The target was a DsrE family protein from an Archaeoglobi archaeon, possibly a single domain of it, and the binder was a nanobody. All structures and binding effects described here were computed, and none was measured. Residues are numbered sequentially along each chain, not by an antibody scheme.

Target: MEKKKTLTILLCRGPYASEYADIGVGIAKKAMEKGYDVRMFLYMDGVWVQHARQSPKVFPNVGKELEEAIKLGADVRACERCSSARGINEEDIIEGGKITSLYDFVQMLKESDRVLPILG

Starting nanobody: QVQLQESGGGLVQAGGSLRLSCTYSGQVDGNQYFGWFRQAPGKERETVATINYKYDNIQYADAVKGRFTISRDNAKDTVYLEMNSLKPEDTAVYYCASQYGRGSYYSEANWGQGTQVTVSS

A model of the two together, with the target as the first chain:
């Protein structure tokens, strides 16, 4: 059996001000369908994408889309400093998400076959 | 900090069956995956089967599909590998491992010490 490749997505844009978060999560889900294992690092405003209490009225709910990716096996983590600065703690994020350090992101990069930065 | 201990390895004749157990301890939350891996002498460690702690996301290596079954009993903190129709090429040290998320079992993965399975012809 051939080893599955790992795609790491760096997502720096938050939900609902642009479609970058929607695109990032959509790529994660599609990549998993195509046989990749997916890791996401949420950085800067991207840390909002895993906020548990998103309730958009006119947009697709990107938080729910991210929950679906996690249920499929995506490893989703957010920068601790970025999260803390925005008042986002462990009780504020969706189930299966994590808050972690930038050191962990460096390790995620080192272990990736492909890296997709979504900076905006 | 998940700790894992394998058991159930041994010597078995070709065509026979064996059940491996992996008992774990420590915090298990979120999107935790468990897997069975094997390494024959002089070969690279390879994935045998993986299972999600909470959901029934199960994957098998092609070489074991239809012969091996991975399962879990969360009440006993245990993951199983039922091995049927064993062949001499299944001879290896079998490892249980866990990590957060599905993947290549990265540097943060936790590994058991392994259990020997030997299949005689």
């Amino acid at each position: 059996m051939e080893k599955k490749k790992t795609l790491t997505i760096l997502l720096c844009r938050g939900p609902y001000a642009s479609e970058y978060a929607d695109i990032g999560v959509g790529i994660a889900k599609k990549a998993m369908e195509k046989g990749y294992d997916v890791r996401m690092f949420l950085y800067m405003d991207g840390v909002w994408v895993q906020h548990a209490r998103q309730s958009p009225k006119v947009f697709p709910n990107v938080g729910k889309e991210l929950e679906e990716a996690i249920k499929l096996g995506a490893d989703v983590r957010a920068c601790e400093r970025c999260s803390s600065a925005r008042g986002i703690n462990e009780e504020d994020i969706i189930e299966g998400g994590k808050i972690t350090s930038l050191y962990d992101f460096v390790q995620m990069l080192k272990e990736s076959d492909r890296v997709l930065p979504i900076l905006g | 900090q998940v700790q894992l201990q394998e058991s159930g390895g041994g010597l078995v004749q070709a065509g026979g069956s064996l059940r491996l157990s992996c008992t774990y301890s420590g915090q298990v939350d979120g999107n935790q995956y468990f897997g069975w891996f094997r390494q024959a002498p002089g070969k690279e460690r390879e994935t045998v089967a993986t299972i999600n702690y909470k959901y029934d996301n199960i994957q098998y290596a092609d070489a074991v599909k239809g012969r091996f079954t991975i399962s879990r009993d969360n009440a006993k903190d245990t993951v199983y590998l039922e091995m049927n129709s064993l062949k001499p090429e299944d001879t290896a040290v079998y490892y249980c491992a866990s990590q957060y998320g599905r993947g290549s079992y990265y540097s943060e993965a936790n590994w058991g010490q392994g259990t020997q399975v030997t299949v005689s012809s």

The starting design used all three CDRs. In CDR1, N31 and Y33 lay against target I70, G73 and A74. In CDR2, Y55 and N57 met target K71, and K54 formed a salt bridge with target E95. CDR3 stretched across the target's strands, from Y100 on target D75 and K98 to Y106 on target T6, R39 and E111.

## Candidate 1: Y55K

Y55 in CDR2 had packed against K71 on a target helix. With lysine in its place, predicted binding was greatly reduced, and no reliable pose emerged. The mutation probably cost aromatic packing while bringing two positive charges together.

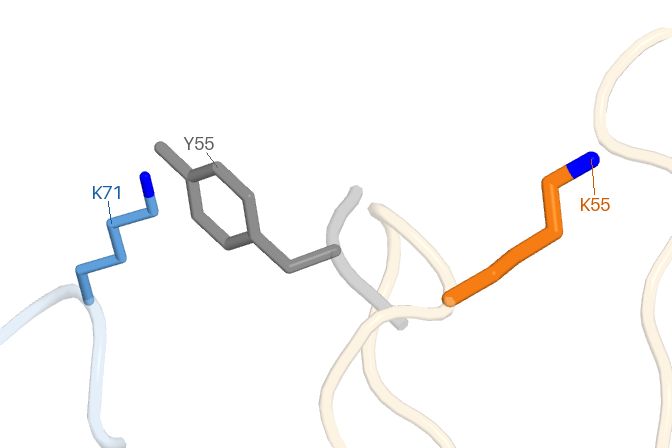
Y55K is overlaid on the parent's pose near target K71, with the old side chain gray, the new one orange and target residues blue. Throughout, dashed lines are the polar contacts of just the one model drawn; the text follows the consensus of the predictions, so the two can differ.

## Candidate 2: K54G, Y100D, Y106E

These mutations replaced K54, which paired with target E95, and both CDR3 tyrosines described above. Predicted binding fell sharply, leaving the placement uncertain. Acids near target D75 and E111 may have been repelled, but that could not be separated from losing the rings and salt bridge.

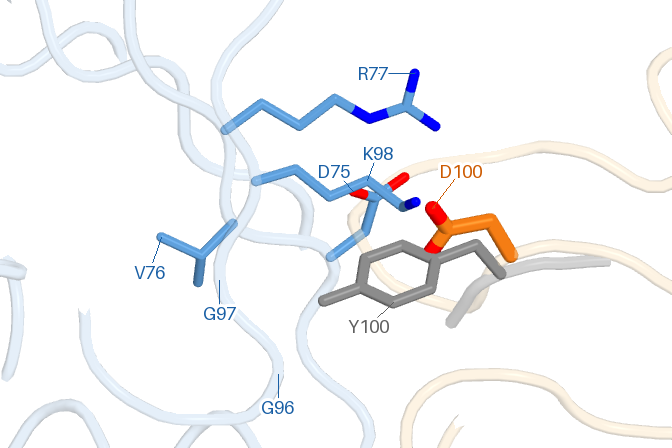
Y100D is overlaid on the parent's pose beside target D75, R77, G96 and K98.

## Candidate 3: N31Y, Q59R, G101A

N31 had hydrogen-bonded to the backbone of target A74, and Q59 in CDR2 to target K4. G101 in CDR3 only grazed target G73 and D75. Together the mutations greatly reduced predicted binding, and the model found no convincing arrangement. Crowding at 31 or 101, or repulsion between R59 and target K4, could each have contributed.

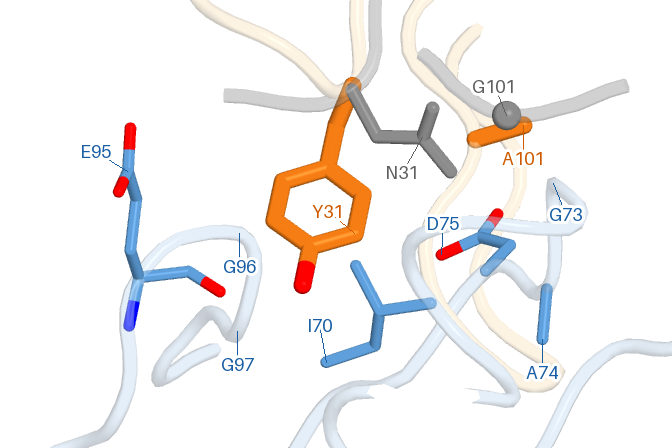
N31Y and G101A are overlaid on the parent's pose near target I70, G73, A74 and D75.

## Candidate 4: Y106V

Y106 had hydrogen-bonded to target T6 and rested on target R39 and E111. Valine reduced predicted binding and gave no dependable pose. Short and lacking a hydroxyl, it could probably neither span that surface nor supply the bond.

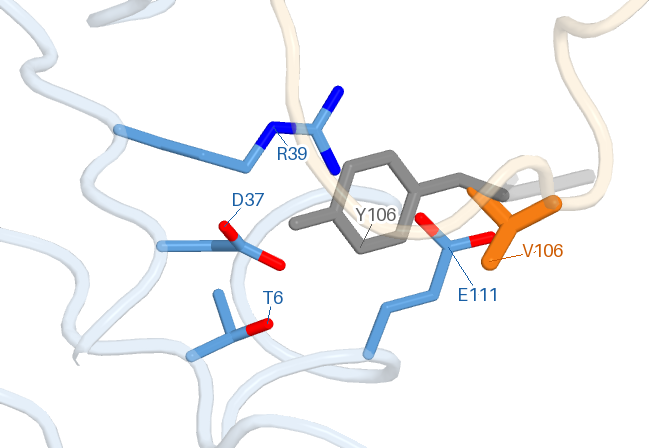
Y106V is shown with target T6, D37, R39 and E111.

## Candidate 5: Y33F, R102G, S104R

Y33 had packed on target G73. In CDR3, R102 formed a salt bridge with target D37 but sat near the positive target K4, while S104 made little contact. Predicted binding improved, and this became the parent sequence.

F33 retained the packing, and G102 kept a backbone hydrogen bond to target G73. R104 formed a salt bridge with target D113 and hydrogen bonds to target D37 and E111, though it lay against the like-charged target K3. Binder Y55 and N57 gained bonds to the backbones of target E95 and L72, respectively. Relocating the arginine may have helped, but no mutation was tested alone.

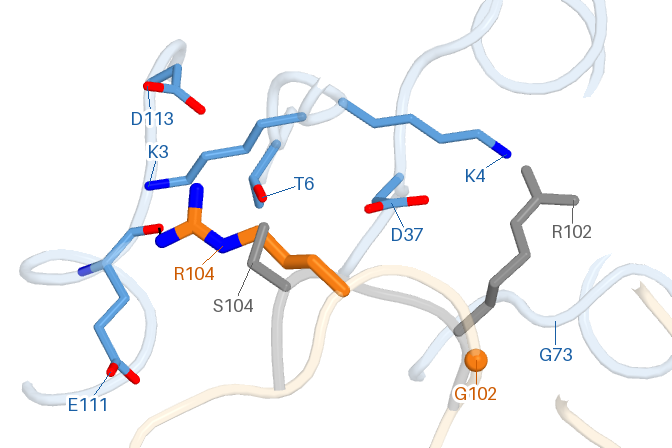
S104R and R102G are shown with target K3, K4, D37, G73, E111 and D113.

## Candidate 6: N31K

In the new parent, N31 packed on target I70 and G96 and still bonded to the A74 backbone. The result was a large reduction in predicted binding, with no settled pose. The site likely suited a short amide better than a long, charged side chain.

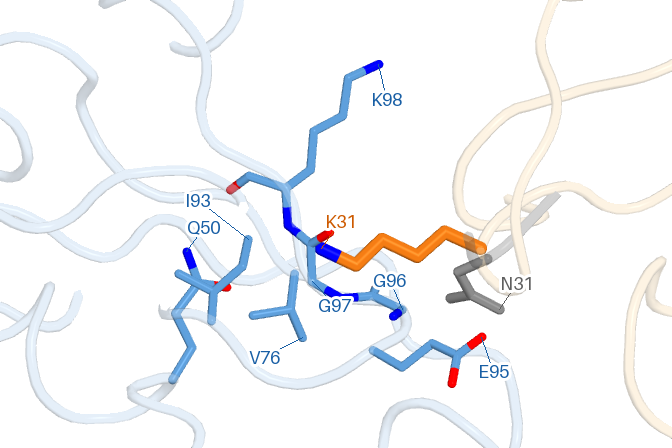
N31K is overlaid on the parent's pose near target V76, E95, G96 and K98.

## Candidate 7: N31M, G102P, Y106W

This candidate altered N31 and Y106, both hydrogen-bonded through their side chains, and G102, whose backbone bonded to target G73. Predicted binding was greatly reduced, and the nanobody could not be placed reliably. Methionine lacks the amide, proline the backbone NH and tryptophan the hydroxyl, so any of them might have been responsible.

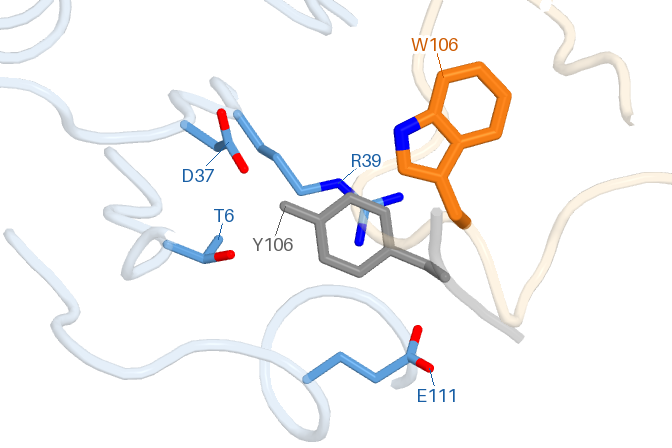
Y106W is overlaid on the parent's pose beside target T6, D37, R39 and E111.

## Candidate 8: Y55S

Y55 now both packed on target K71 and bonded to the target's E95 backbone. Serine cut predicted binding steeply and yielded no trustworthy pose. Since it adds no charge, the result suggested that losing the ring mattered here as well as with lysine.

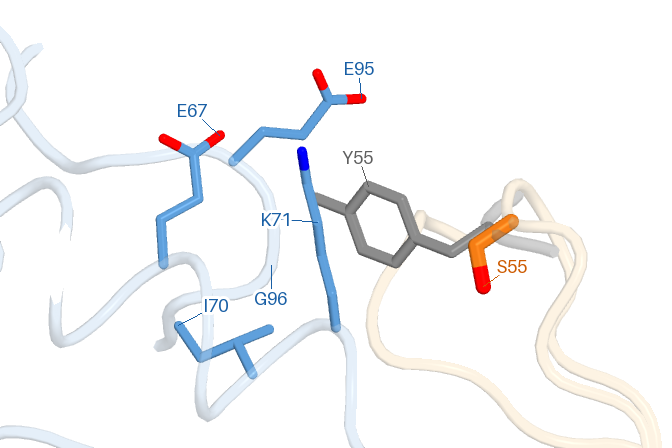
Y55S is overlaid on the parent's pose near target I70, K71, E95 and G96.

## Candidate 9: Y55W

The same tyrosine, between target K71 and E95, was changed to tryptophan. This improved predicted binding and was carried forward. W55 gave up the hydrogen bond but packed across target I70, K71, E95 and G96, so broader coverage apparently outweighed the hydroxyl.

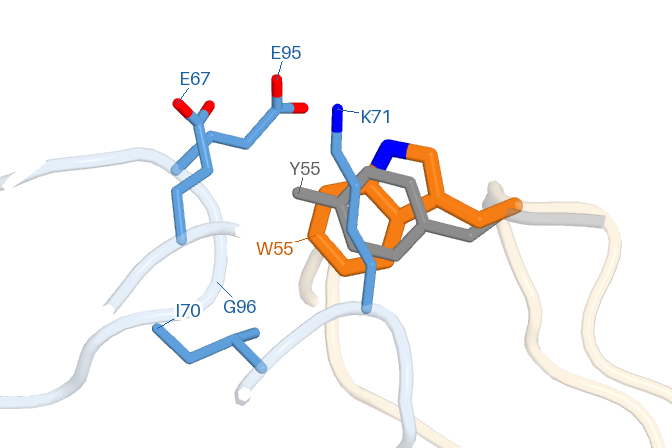
Y55W is shown with target I70, K71, E95 and G96.

## Candidate 10: E108Y

E108 in CDR3 had formed salt bridges with target R39 and R77, despite the nearby acidic target D75. Predicted binding dropped markedly, and the pose became doubtful. A neutral ring presumably could not replace a carboxylate paired with those arginines.

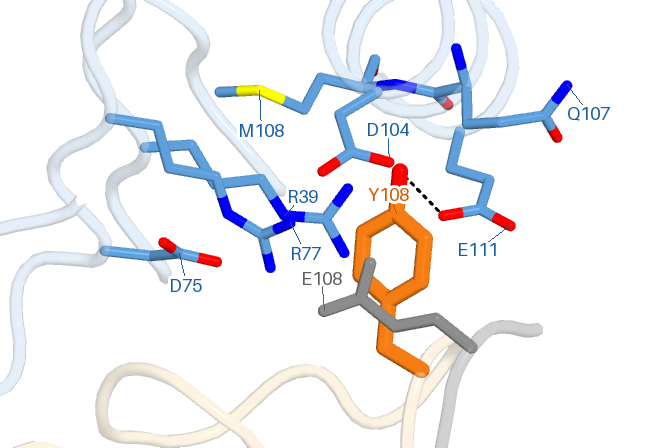
E108Y is shown with target R39, D75, R77 and E111.

## Candidate 11: G102N

G102 had bonded to target G73 through its backbone. With asparagine, predicted binding was reduced. The bond survived, while binder W55 lost its packing on target G96. The contacts did not clearly explain the decline, although asparagine may have subtly shifted the loop.

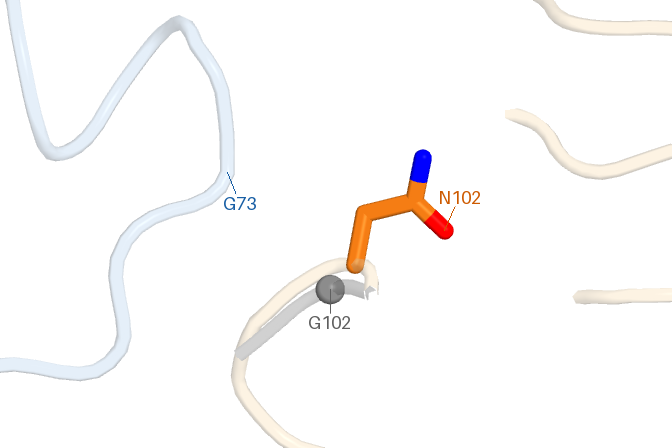
G102N is shown with target G73.

## Candidate 12: W55N

W55 had covered target I70, K71, E95 and G96. Asparagine left predicted binding greatly reduced and the pose unresolved. Like lysine and serine, it probably offered too little flat surface for this patch.

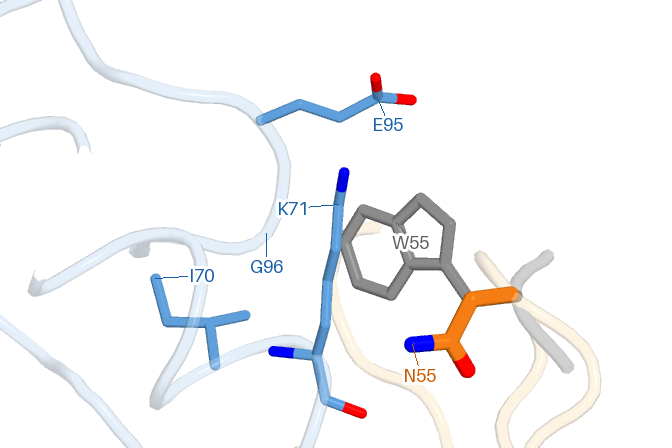
W55N is overlaid on the parent's pose beside target I70, K71, E95 and G96.

## Candidate 13: D29E

D29 in CDR1 had no lasting contact with the target. Predicted binding was essentially unchanged, so the parent sequence was kept. The longer E29 reached target K98 and formed a salt bridge, perhaps one too exposed to water to add much.

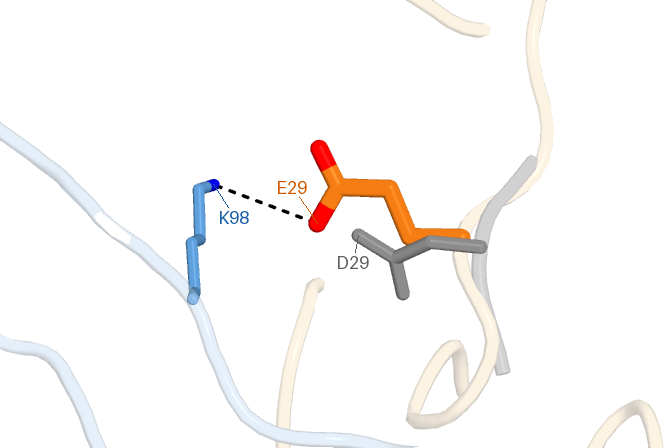
D29E is shown with target K98.

## Candidate 14: W55N, Y100K, G103H

Besides W55, this candidate changed two CDR3 residues. Y100 had packed on target D75, R77, G96 and K98, with hydrogen bonds to the adjoining backbone, and G103 only brushed target D37. A large reduction in predicted binding followed, without a credible pose. W55N had done the same alone, so little could be inferred about the other mutations.

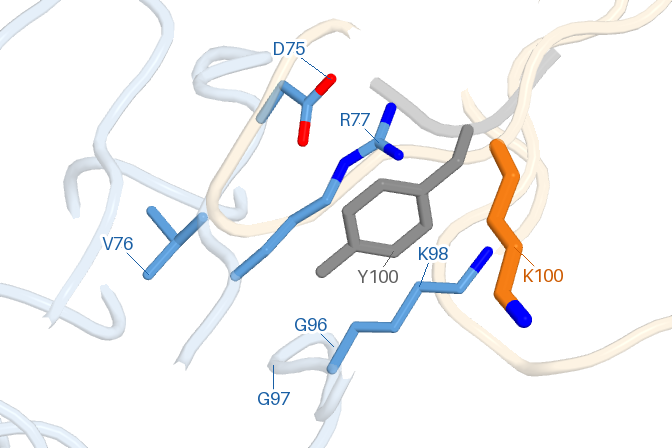
Y100K is overlaid on the parent's pose near target D75, R77, G96 and K98.

## Candidate 15: G103W

G103, at the edge of target D37, was given the largest side chain. Predicted binding was heavily reduced, and no clear pose remained. The loop may have lacked room for tryptophan or needed glycine's backbone flexibility.

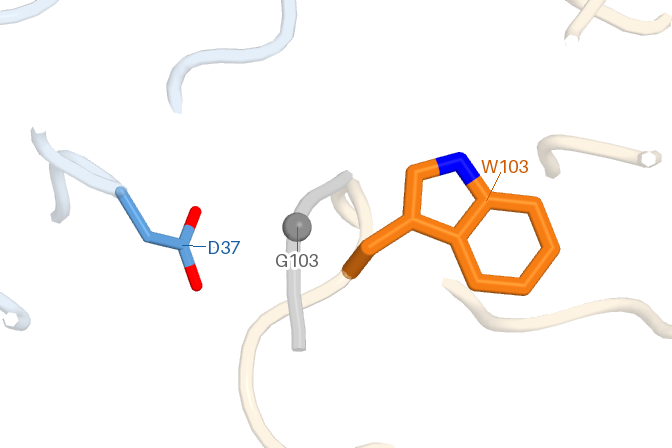
G103W is shown with target D37.

## Candidate 16: Y100R

Y100 had lain across target D75, R77, G96 and K98. Arginine improved predicted binding, and the mutation was adopted. R100 formed a salt bridge with target D75 and kept bonds to the target's V76 and G96 backbones. Elsewhere, N31 gained a bond to target G96 and Y106 one to target D37, while W55 lost contact with target G96. The new charge pair likely outweighed repulsion from nearby target R77.

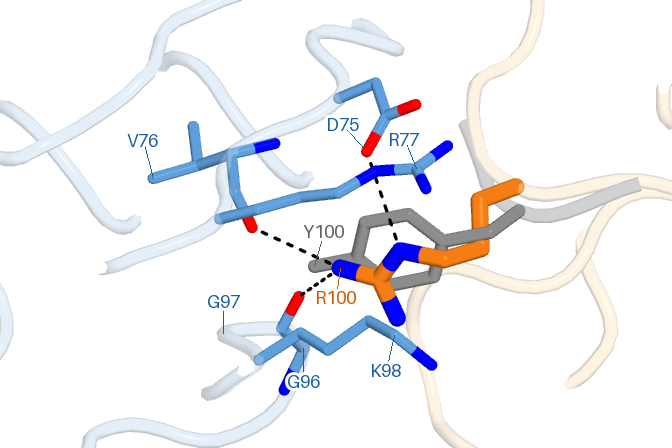
Y100R is shown with target D75, V76, R77, G96 and K98.

## The resulting design

Candidate 16 ranked highest, carrying Y33F, Y55W, Y100R, R102G and S104R. Its predicted binding was greatly improved over the start, although confidence in the modelled interface was only moderate.

Final nanobody: QVQLQESGGGLVQAGGSLRLSCTYSGQVDGNQFFGWFRQAPGKERETVATINYKWDNIQYADAVKGRFTISRDNAKDTVYLEMNSLKPEDTAVYYCASQRGGGRYYSEANWGQGTQVTVSS

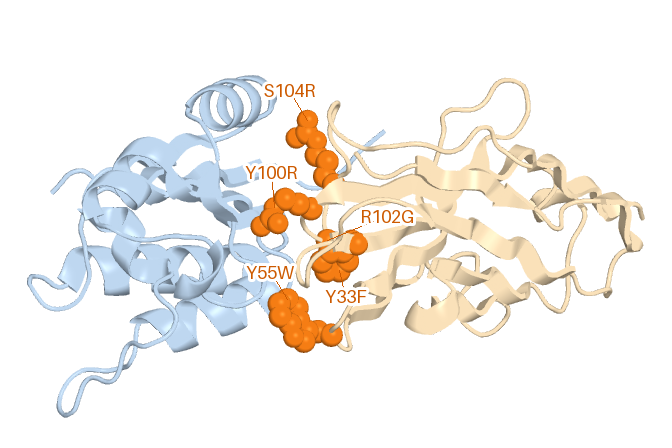
The final complex is shown with the target pale blue, the binder pale orange and the side chains that differ from the start as orange spheres.

## What the target wants

The predictions favored a large aromatic at binder position 55, preferably tryptophan, against target I70, K71 and E95. They also favored matched charges along CDR3, with R100 facing target D75 and E108 facing target R39 and R77. R104 near target D113 fitted this pattern, though it was only tested alongside other mutations. Tyrosine at 106 and asparagine at 31 combined packing with hydrogen bonds, and no candidate replacing either did as well. Glycine was preferred over asparagine at 102 and over tryptophan at 103.

The models argued against small polar residues or lysine at 55, lysine at 31, valine at 106 and an aromatic in place of the acid at 108. An extra salt bridge at the rim, from position 29, brought no predicted gain.